# Nanobody changes against protein FraH

The target is protein FraH from Cyanophyceae, possibly a single domain of it: MEMPQGLEIIHIGKPNEQIPPDLDVSGLPDADVVSRIHADIRNEAGIFYIEDVGSSNGTYINYNALSPGNRHRLRPGDRISLGKGDLVTFIFQLS

The starting nanobody, numbered sequentially along its chain: QVQLVETGGGLVQAGGSLRLSCAASGNISGFNYMGWFRQAPGKQRELVAAINSGGSTKYADSVKGRFTISRDNTKGSVYLQMNSLKPEDTAVYYCAAGFGVLIILLYGYWGRGTQVTVSS

Predicted structure:
């Protein structure tokens, strides 16, 4: 599958009427800590960034809080936690 | 909700083999990747092997040629055959299910883990 040219955004969260998620985490344990509009992963020319877009409980990258509005360049193996308590956690990889 | 349960861990001498199994229950229709991760004491959890719904596989360099991941799409089960085990393979092994979007893989469902101990 070829990546589209230019900017691409993958929305992470739970079903909602404003910005439907591309990655719907509502099926995961403890998804209650995750905001409906929680975080975005942006693809800028093959470089991936994650940004917290206004979550209630925060986004954590390798156990460090990601300030809202700041972007973190993702690398394979990065640990992404949505909300406090390490309850909803992903390991980022490239296929 | 999805649950993942690992079995098959244990104590084995170097050079030996183990086969890990991961049983998935619940609705897994949204997960197109399964994988095995491991975590040794004091280290970060690392990807060991992954398999997608189409059967394509990926392995960490440290296990290539020794470990084989496979899956039964009908049962939602995934297996890890571990041959020629070395003491450095000692770790807790976790089964994981994940989401693939374009070239991004996010592993968000985890089992409780199974201990593998390889003695010299």
């Amino acid at each position: 599958m070829e990546m589209p040219q230019g900017l691409e955004i993958i929305h992470i969260g739970k079903p909602n009427e404003q910005i439907p998620p591309d990655l719907d985490v509502s099926g995961l344990p403890d998804a209650d800590v995750v905001s409906r509009i929680h975080a975005d992963i942006r693809n800028e020319a093959g470089i991936f960034y994650i940004e917290d877009v206004g979550s209630s409980n925060g986004t954590y990258i390798n156990y460090n809080a990601l300030s809202p509005g700041n972007r973190h360049r993702l690398r394979p193996g990065d640990r992404i936690s949505l909300g406090k308590g390490d309850l909803v956690t992903f390991i980022f990889q490239l296929s | 909700q999805v649950q993942l349960v690992e079995t098959g861990g244990g104590l084995v001498q170097a050079g030996g083999s183990l086969r890990l199994s991961c049983a998935a229950s619940g609705n897994i229709s949204g997960f197109n990747y399964m994988g095995w991760f491991r975590q040794a004491p004091g280290k970060q959890r690392e990807l060991v092997a992954a398999i997608n719904s189409g059967g394509s596989t990926k392995y960490a360099d440290s296990v290539k040629g020794r470990f084989t991941i496979s899956r039964d799409n009908t049962k939602g089960s995934v297996y890890l055959q571990m041959n020629s085990l070395k003491p450095e393979d000692t770790a807790v092994y976790y089964c994981a299910a994940g989401f693939g979007v374009l070239i991004i893989l996010l592993y968000g469902y985890w089992g409780r883990g199974t201990q593998v101990t390889v003695s010299s």

All structures and outcomes here come from computer prediction, and none has been confirmed by experiment.

## CDR3 side chains on the target's strands

Binder I104, in CDR3, rests against the target's I10, F48 and F92. What does I104V do to the starting design, the first incumbent?

Prediction: The mutant ranks about level with the incumbent, which stays. Valine reaches the same three residues, suggesting that this hydrophobic patch can spare one methyl group. Nearby, binder L106 picks up target I41, and binder L102 leaves target M3.

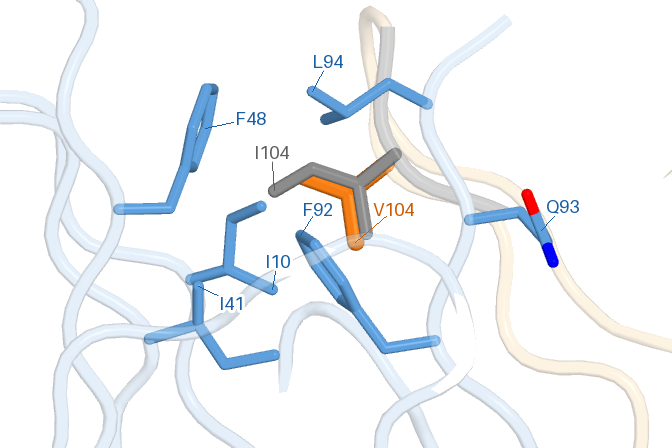
Binder I104V near target I10, F48 and F92, with the old side chain in gray, the new one in orange and target residues in blue. The close-ups each come from a single predicted structure, whose polar contacts are dashed; some don't hold up in repeat predictions, and the text doesn't count them.

Binder L102 touches target M3, while binder L106 lies against target L23, F90 and F92. How does a mutant with L102V and L106I fare?

Prediction: It ranks lower and is set aside. Its placement on the target is too uncertain to read contacts from. Both changes keep a hydrophobic side chain but branch it closer to the backbone, so shape may matter at one site or both.

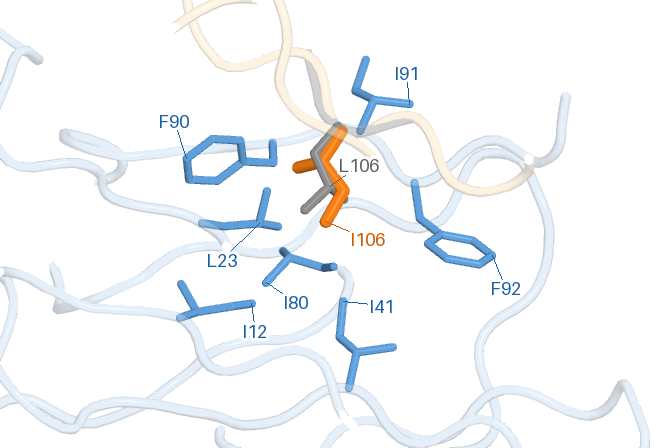
Binder L106I beside target L23, I41, F90 and F92.

What follows from L106D alone, which replaces the binder leucine touching target L23, F90 and F92 with aspartate?

Prediction: Predicted binding is weaker, and the change is dropped. No dependable arrangement of the complex emerges. Burying a carboxylate among leucine and phenylalanine side chains would strip away its water without supplying a polar partner, a likely cause of the decline.

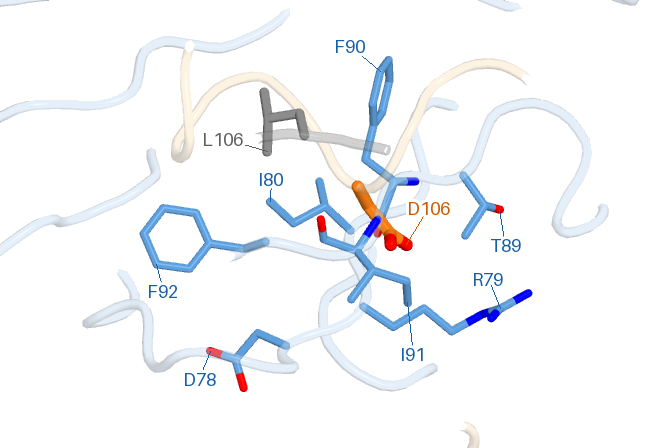
Binder L106D overlaid on the incumbent's pose, near target I80, F90 and F92.

## CDR3 and CDR2 at the target's C-terminus

Binder L105 forms a backbone-to-backbone hydrogen bond with target Q93 and leans on Q93 and S95. What is the effect of L105I?

Prediction: This mutant ranks far higher and becomes the incumbent. I105 keeps the hydrogen bond and the S95 contact, though its side chain leaves Q93. Binder R45, in the framework, now meets target I91, binder L106 reaches target I41, and binder L102 leaves target M3.

These small shifts hardly explain so large a gain. Isoleucine branches at its beta carbon and favors an extended backbone, so it may steady CDR3 where the loop pairs with the target's strand.

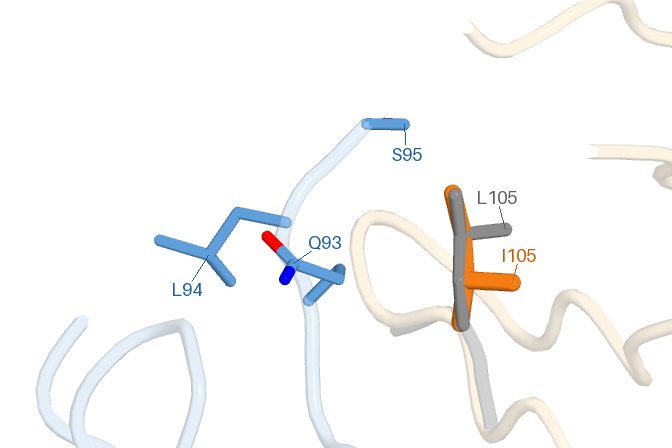
Binder L105I alongside target Q93, L94 and S95.

In CDR2, binder K58 hydrogen-bonds to the backbone of target L94. Binder I105 pairs with target Q93 and touches S95. Where does K58N with I105L rank?

Prediction: Far lower, so K58 and I105 stay. The shorter N58 loses the hydrogen bond and only grazes target S95, while L105 resumes its original contacts. Binder F37 and R45 leave target I91, with F37 moving to Q93. Undoing the previous gain could account for much of the drop, which leaves the cost of K58N unknown.

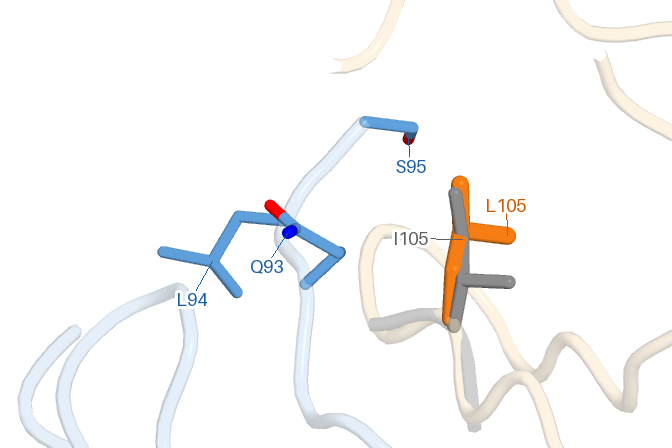
Binder I105L beside target Q93, L94 and S95.

Binder V101, earlier in CDR3, sits against target I10. What happens with V101T?

Prediction: The mutant ranks lower and is not kept. T101 only brushes target I10 and S95. Binder L102 gains a backbone hydrogen bond to target S95, but binder F37, L47 and I103 lose contact with target I91, Q93 and L94, respectively. Threonine has nearly valine's shape, so the likely problem is a hydroxyl facing a nonpolar neighbor.

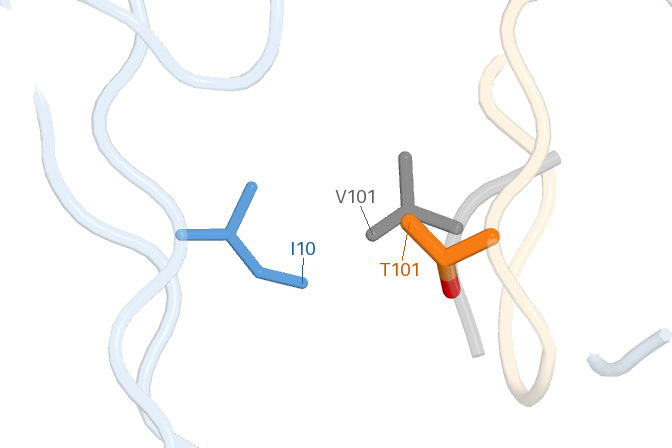
Binder V101T next to target I10.

Take binder K58, bonded to the backbone of target L94, and binder I105, in contact with target Q93 and S95. What comes of K58R with I105A?

Prediction: Predicted binding is much weaker, and the incumbent stands. R58 bonds to the backbone of target S95 instead and lies against that residue. A105 retains the backbone bond to target Q93 but loses the side-chain contact, and framework contacts with target I91 disappear. Alanine's small size and lower strand preference may be responsible, though arginine could share the blame.

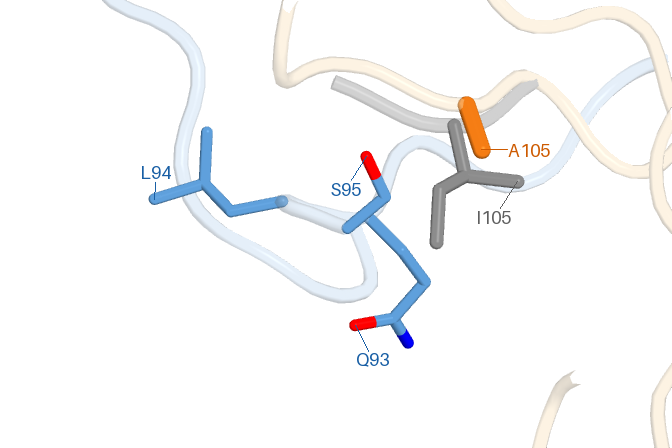
Binder I105A near target Q93, L94 and S95.

Binder I103 nestles against target F48 and L94 and hydrogen-bonds through its backbone to target S95. How does I103T compare?

Prediction: The ranking is essentially unchanged, and I103 is retained. T103 gives up both hydrophobic contacts but preserves the bonds to S95, so the backbone seems to matter more here than the side chain. Binder F37 and R45 also leave target I91, suggesting that those framework contacts are dispensable.

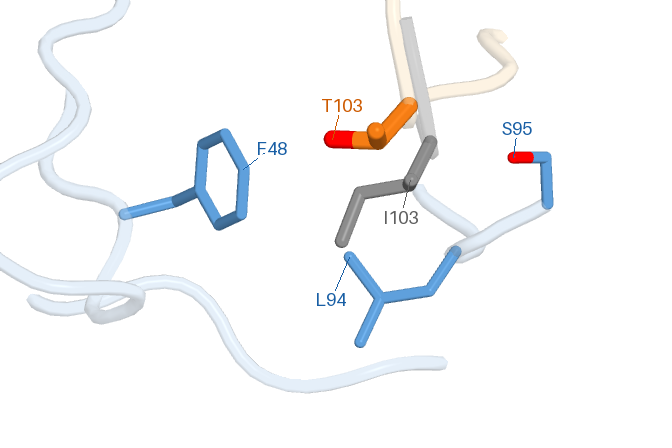
Binder I103T with target F48, L94 and S95.

## CDR3 along the target's I91 and Q93

Binder L106 fits among target L23, I41, F90 and F92. Its neighbor Y107 pairs backbone to backbone with target I91 and rests on Q93. What do L106R and Y107D do together?

Prediction: The mutant ranks far lower and is discarded. The nanobody has no reliable position on the target. Arginine would bring charge into a hydrophobic hollow, and aspartate would remove an aromatic ring while favoring strand structure less. Either could disrupt the pairing.

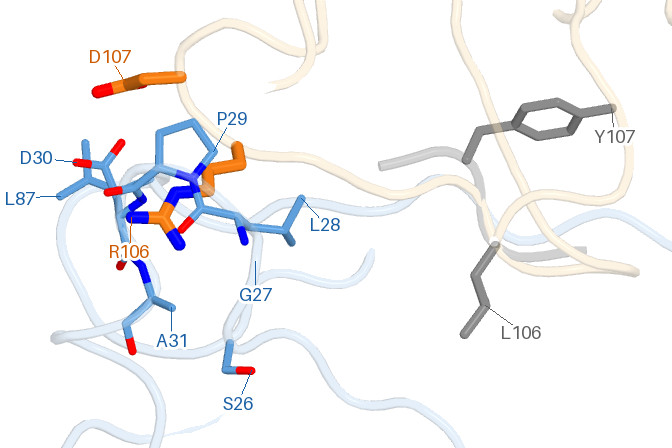
Binder L106R and Y107D overlaid on the incumbent's pose, near target L28, P29 and D30.

What about L106V alone, at the binder position touching target L23, I41, F90 and F92?

Prediction: Predicted binding is much weaker, so leucine stays. V106 still meets L23, F90 and F92 but falls short of I41. Hydrophobicity alone appears insufficient, and this hollow probably needs leucine's length and shape to fill it.

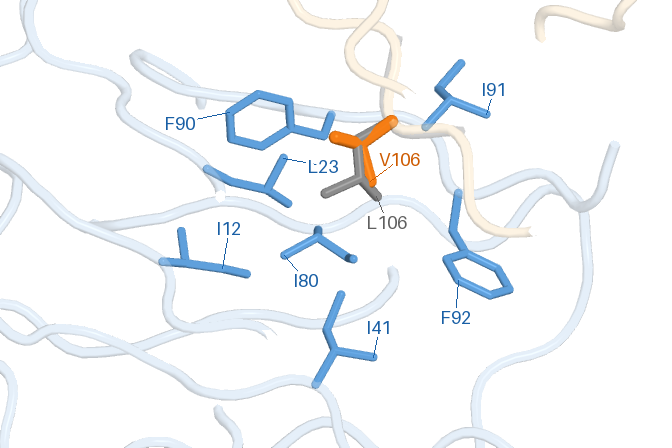
Binder L106V among target L23, I41, F90 and F92.

In the incumbent, binder L102 lies against target E8, and binder L106 contacts target L23, I41, F90 and F92. How does the pair L102Y and L106E fare?

Prediction: It ranks far lower, and neither change is kept. The modelled complex is too doubtful to assign contacts. As with aspartate, an acid at binder position 106 is the natural suspect, but tyrosine's contribution cannot be separated out.

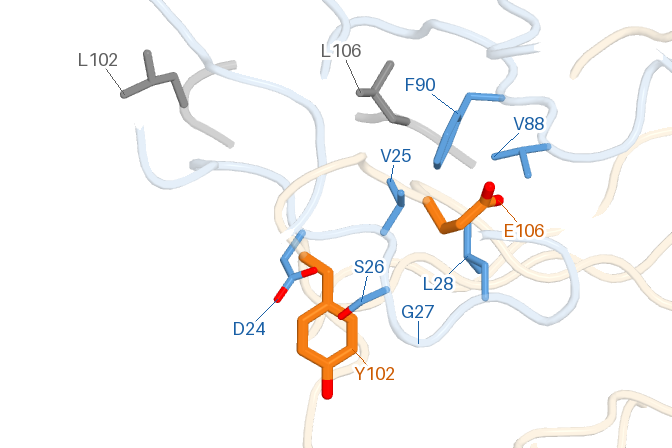
Binder L106E and L102Y overlaid on the incumbent's pose, near target V25, L28 and F90.

Binder I105 pairs with target Q93 and touches S95, while binder G108 just skims target L28, T89 and F90. What results from I105M with G108H?

Prediction: The mutant falls far lower in rank, leaving the incumbent in place. M105 keeps the backbone bond and touches target Q93 and S95. H108 presses against target L28 and F90 and hydrogen-bonds to the backbone of T89, while binder R45 and L47 lose target I91 and Q93.

The added contacts do not explain the drop. Methionine lacks beta branching, and replacing glycine restricts the backbone, so either change might compromise the loop's shape.

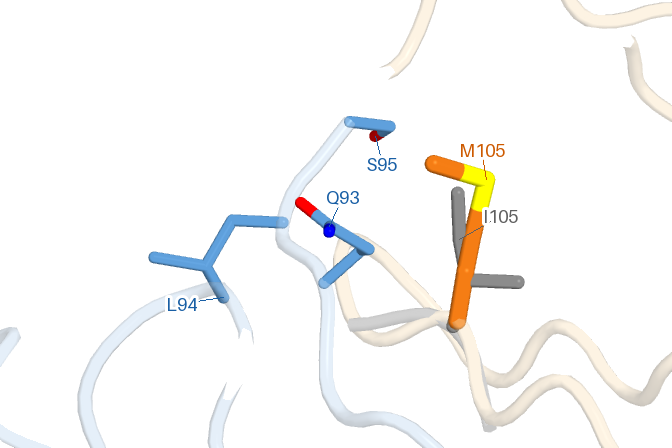
Binder I105M beside target Q93, L94 and S95.

Binder F99, near the start of CDR3, contacts target L23 and F90, and binder I105 meets target Q93 and S95. Where does F99L with I105T land?

Prediction: It ranks lower and is passed over. L99 keeps target F90 but trades L23 for V25. T105 holds the backbone bond to target Q93 and loses the S95 contact. Threonine is beta-branched too, so branching may need to come with hydrophobic bulk, although losing the F99 ring could equally explain the result.

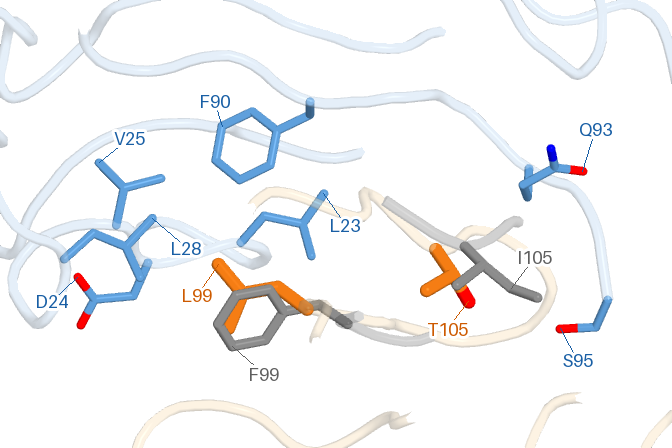
Binder I105T and F99L with target L23, V25, F90, Q93 and S95.

Binder K58 reaches the backbone of target L94, next to where binder I105 meets target Q93 and S95. What is the effect of K58W with I105Y?

Prediction: Predicted binding is much weaker, and both changes are dropped. The prediction settles on no trustworthy binding mode. Two large rings may crowd the target's C-terminus, and the mutant also gives up the lysine's amino group and the isoleucine's branching.

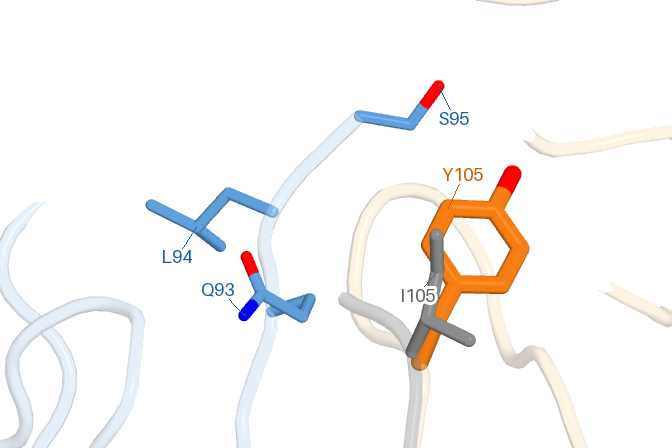
Binder I105Y near target Q93, L94 and S95.

## Around the target's I10 and C-terminus

Binder L102 rests on target E8, and binder I104 sits among target I10, I41, F48 and F92. How does L102R with I104L compare?

Prediction: This mutant ranks higher and takes over as the incumbent, carrying both changes forward. L104 touches the same four residues, while R102 only lightly meets target Q5, G6, E8 and S95. Elsewhere, binder I105 adds contact with target Q93, binder Y109 meets target G27, and binder W110 hydrogen-bonds to the backbone of target T89.

Arginine may suit the polar surroundings of the acidic E8, though no salt bridge is seen, or leucine may seat the loop better. The gain belongs to the pair.

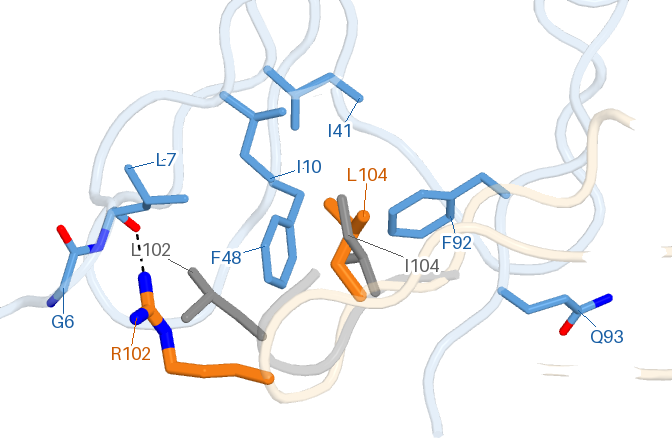
Binder I104L and L102R near target G6, I10, I41, F48 and F92.

Binder K58 still bonds to the backbone of target L94, and binder L104 contacts target I10, I41, F48 and F92. What do K58Q and L104V do?

Prediction: The mutant ranks about the same, so the incumbent is kept. Q58 preserves the hydrogen bond and adds contact with target S95, and V104 reaches all four hydrophobic partners. This suggests that a neutral donor can serve at position 58, and it agrees with the earlier tolerance of valine at 104.

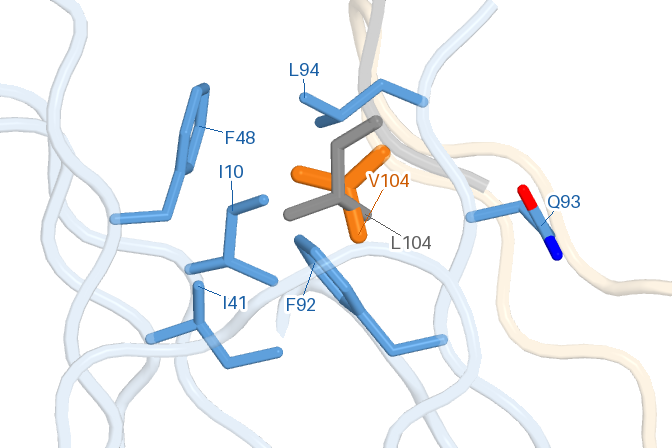
Binder L104V among target I10, I41, F48 and F92.

Binder G100 has no lasting contact with the target, and binder V101 touches target I10. What happens with G100L and V101I?

Prediction: Predicted binding is much weaker, and neither change is adopted. L100 merely grazes target S95, while I101 keeps target I10 and adds L23. Binder F99 loses target D22, and binder R45 comes close to the like-charged target R79. Glycine may permit a bend that leucine resists, but the extra bulk at 101 or the charge repulsion could also contribute.

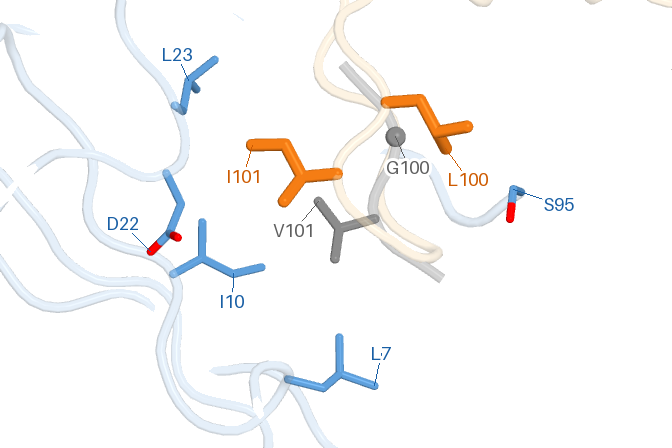
Binder V101I and G100L near target I10, D22, L23 and S95.

## The interface as a whole

The best design carries L102R, I104L and L105I. It ranks far higher than the start, and its interface is confidently predicted.

Its sequence: QVQLVETGGGLVQAGGSLRLSCAASGNISGFNYMGWFRQAPGKQRELVAAINSGGSTKYADSVKGRFTISRDNTKGSVYLQMNSLKPEDTAVYYCAAGFGVRILILYGYWGRGTQVTVSS

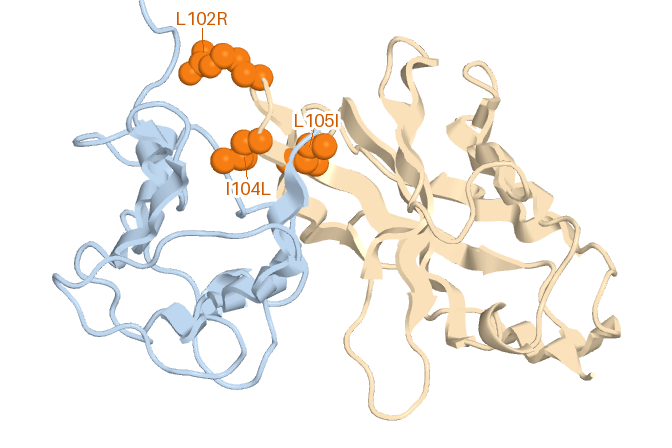
The whole final complex, with the target in pale blue, the binder in pale orange and the changed side chains as orange spheres.

What does this target want from a binder?

The predictions favor a CDR3 that runs along the target's C-terminal strand, with the backbones of binder positions 103, 105 and 107 bonded to target S95, Q93 and I91. Isoleucine is preferred at 105, probably for its combination of branching and hydrophobic bulk. Binder position 106 favors leucine, set among target L23, I41, F90 and F92, and position 101 prefers valine to threonine against target I10.

Other binder positions allow more freedom. Position 104 accepts isoleucine, leucine or valine, 103 tolerates threonine, and arginine at 102 is favored in combination with L104. At 58, lysine or glutamine can reach the backbone of target L94.

The predictions argue most clearly against charge or a shorter side chain at binder position 106. Replacing binder F99, G100, Y107 or G108 also looks risky, though each was changed only alongside another residue. Added contacts alone are a poor guide, and the favored designs keep the strand pairing with well-fitted hydrophobic side chains beside it.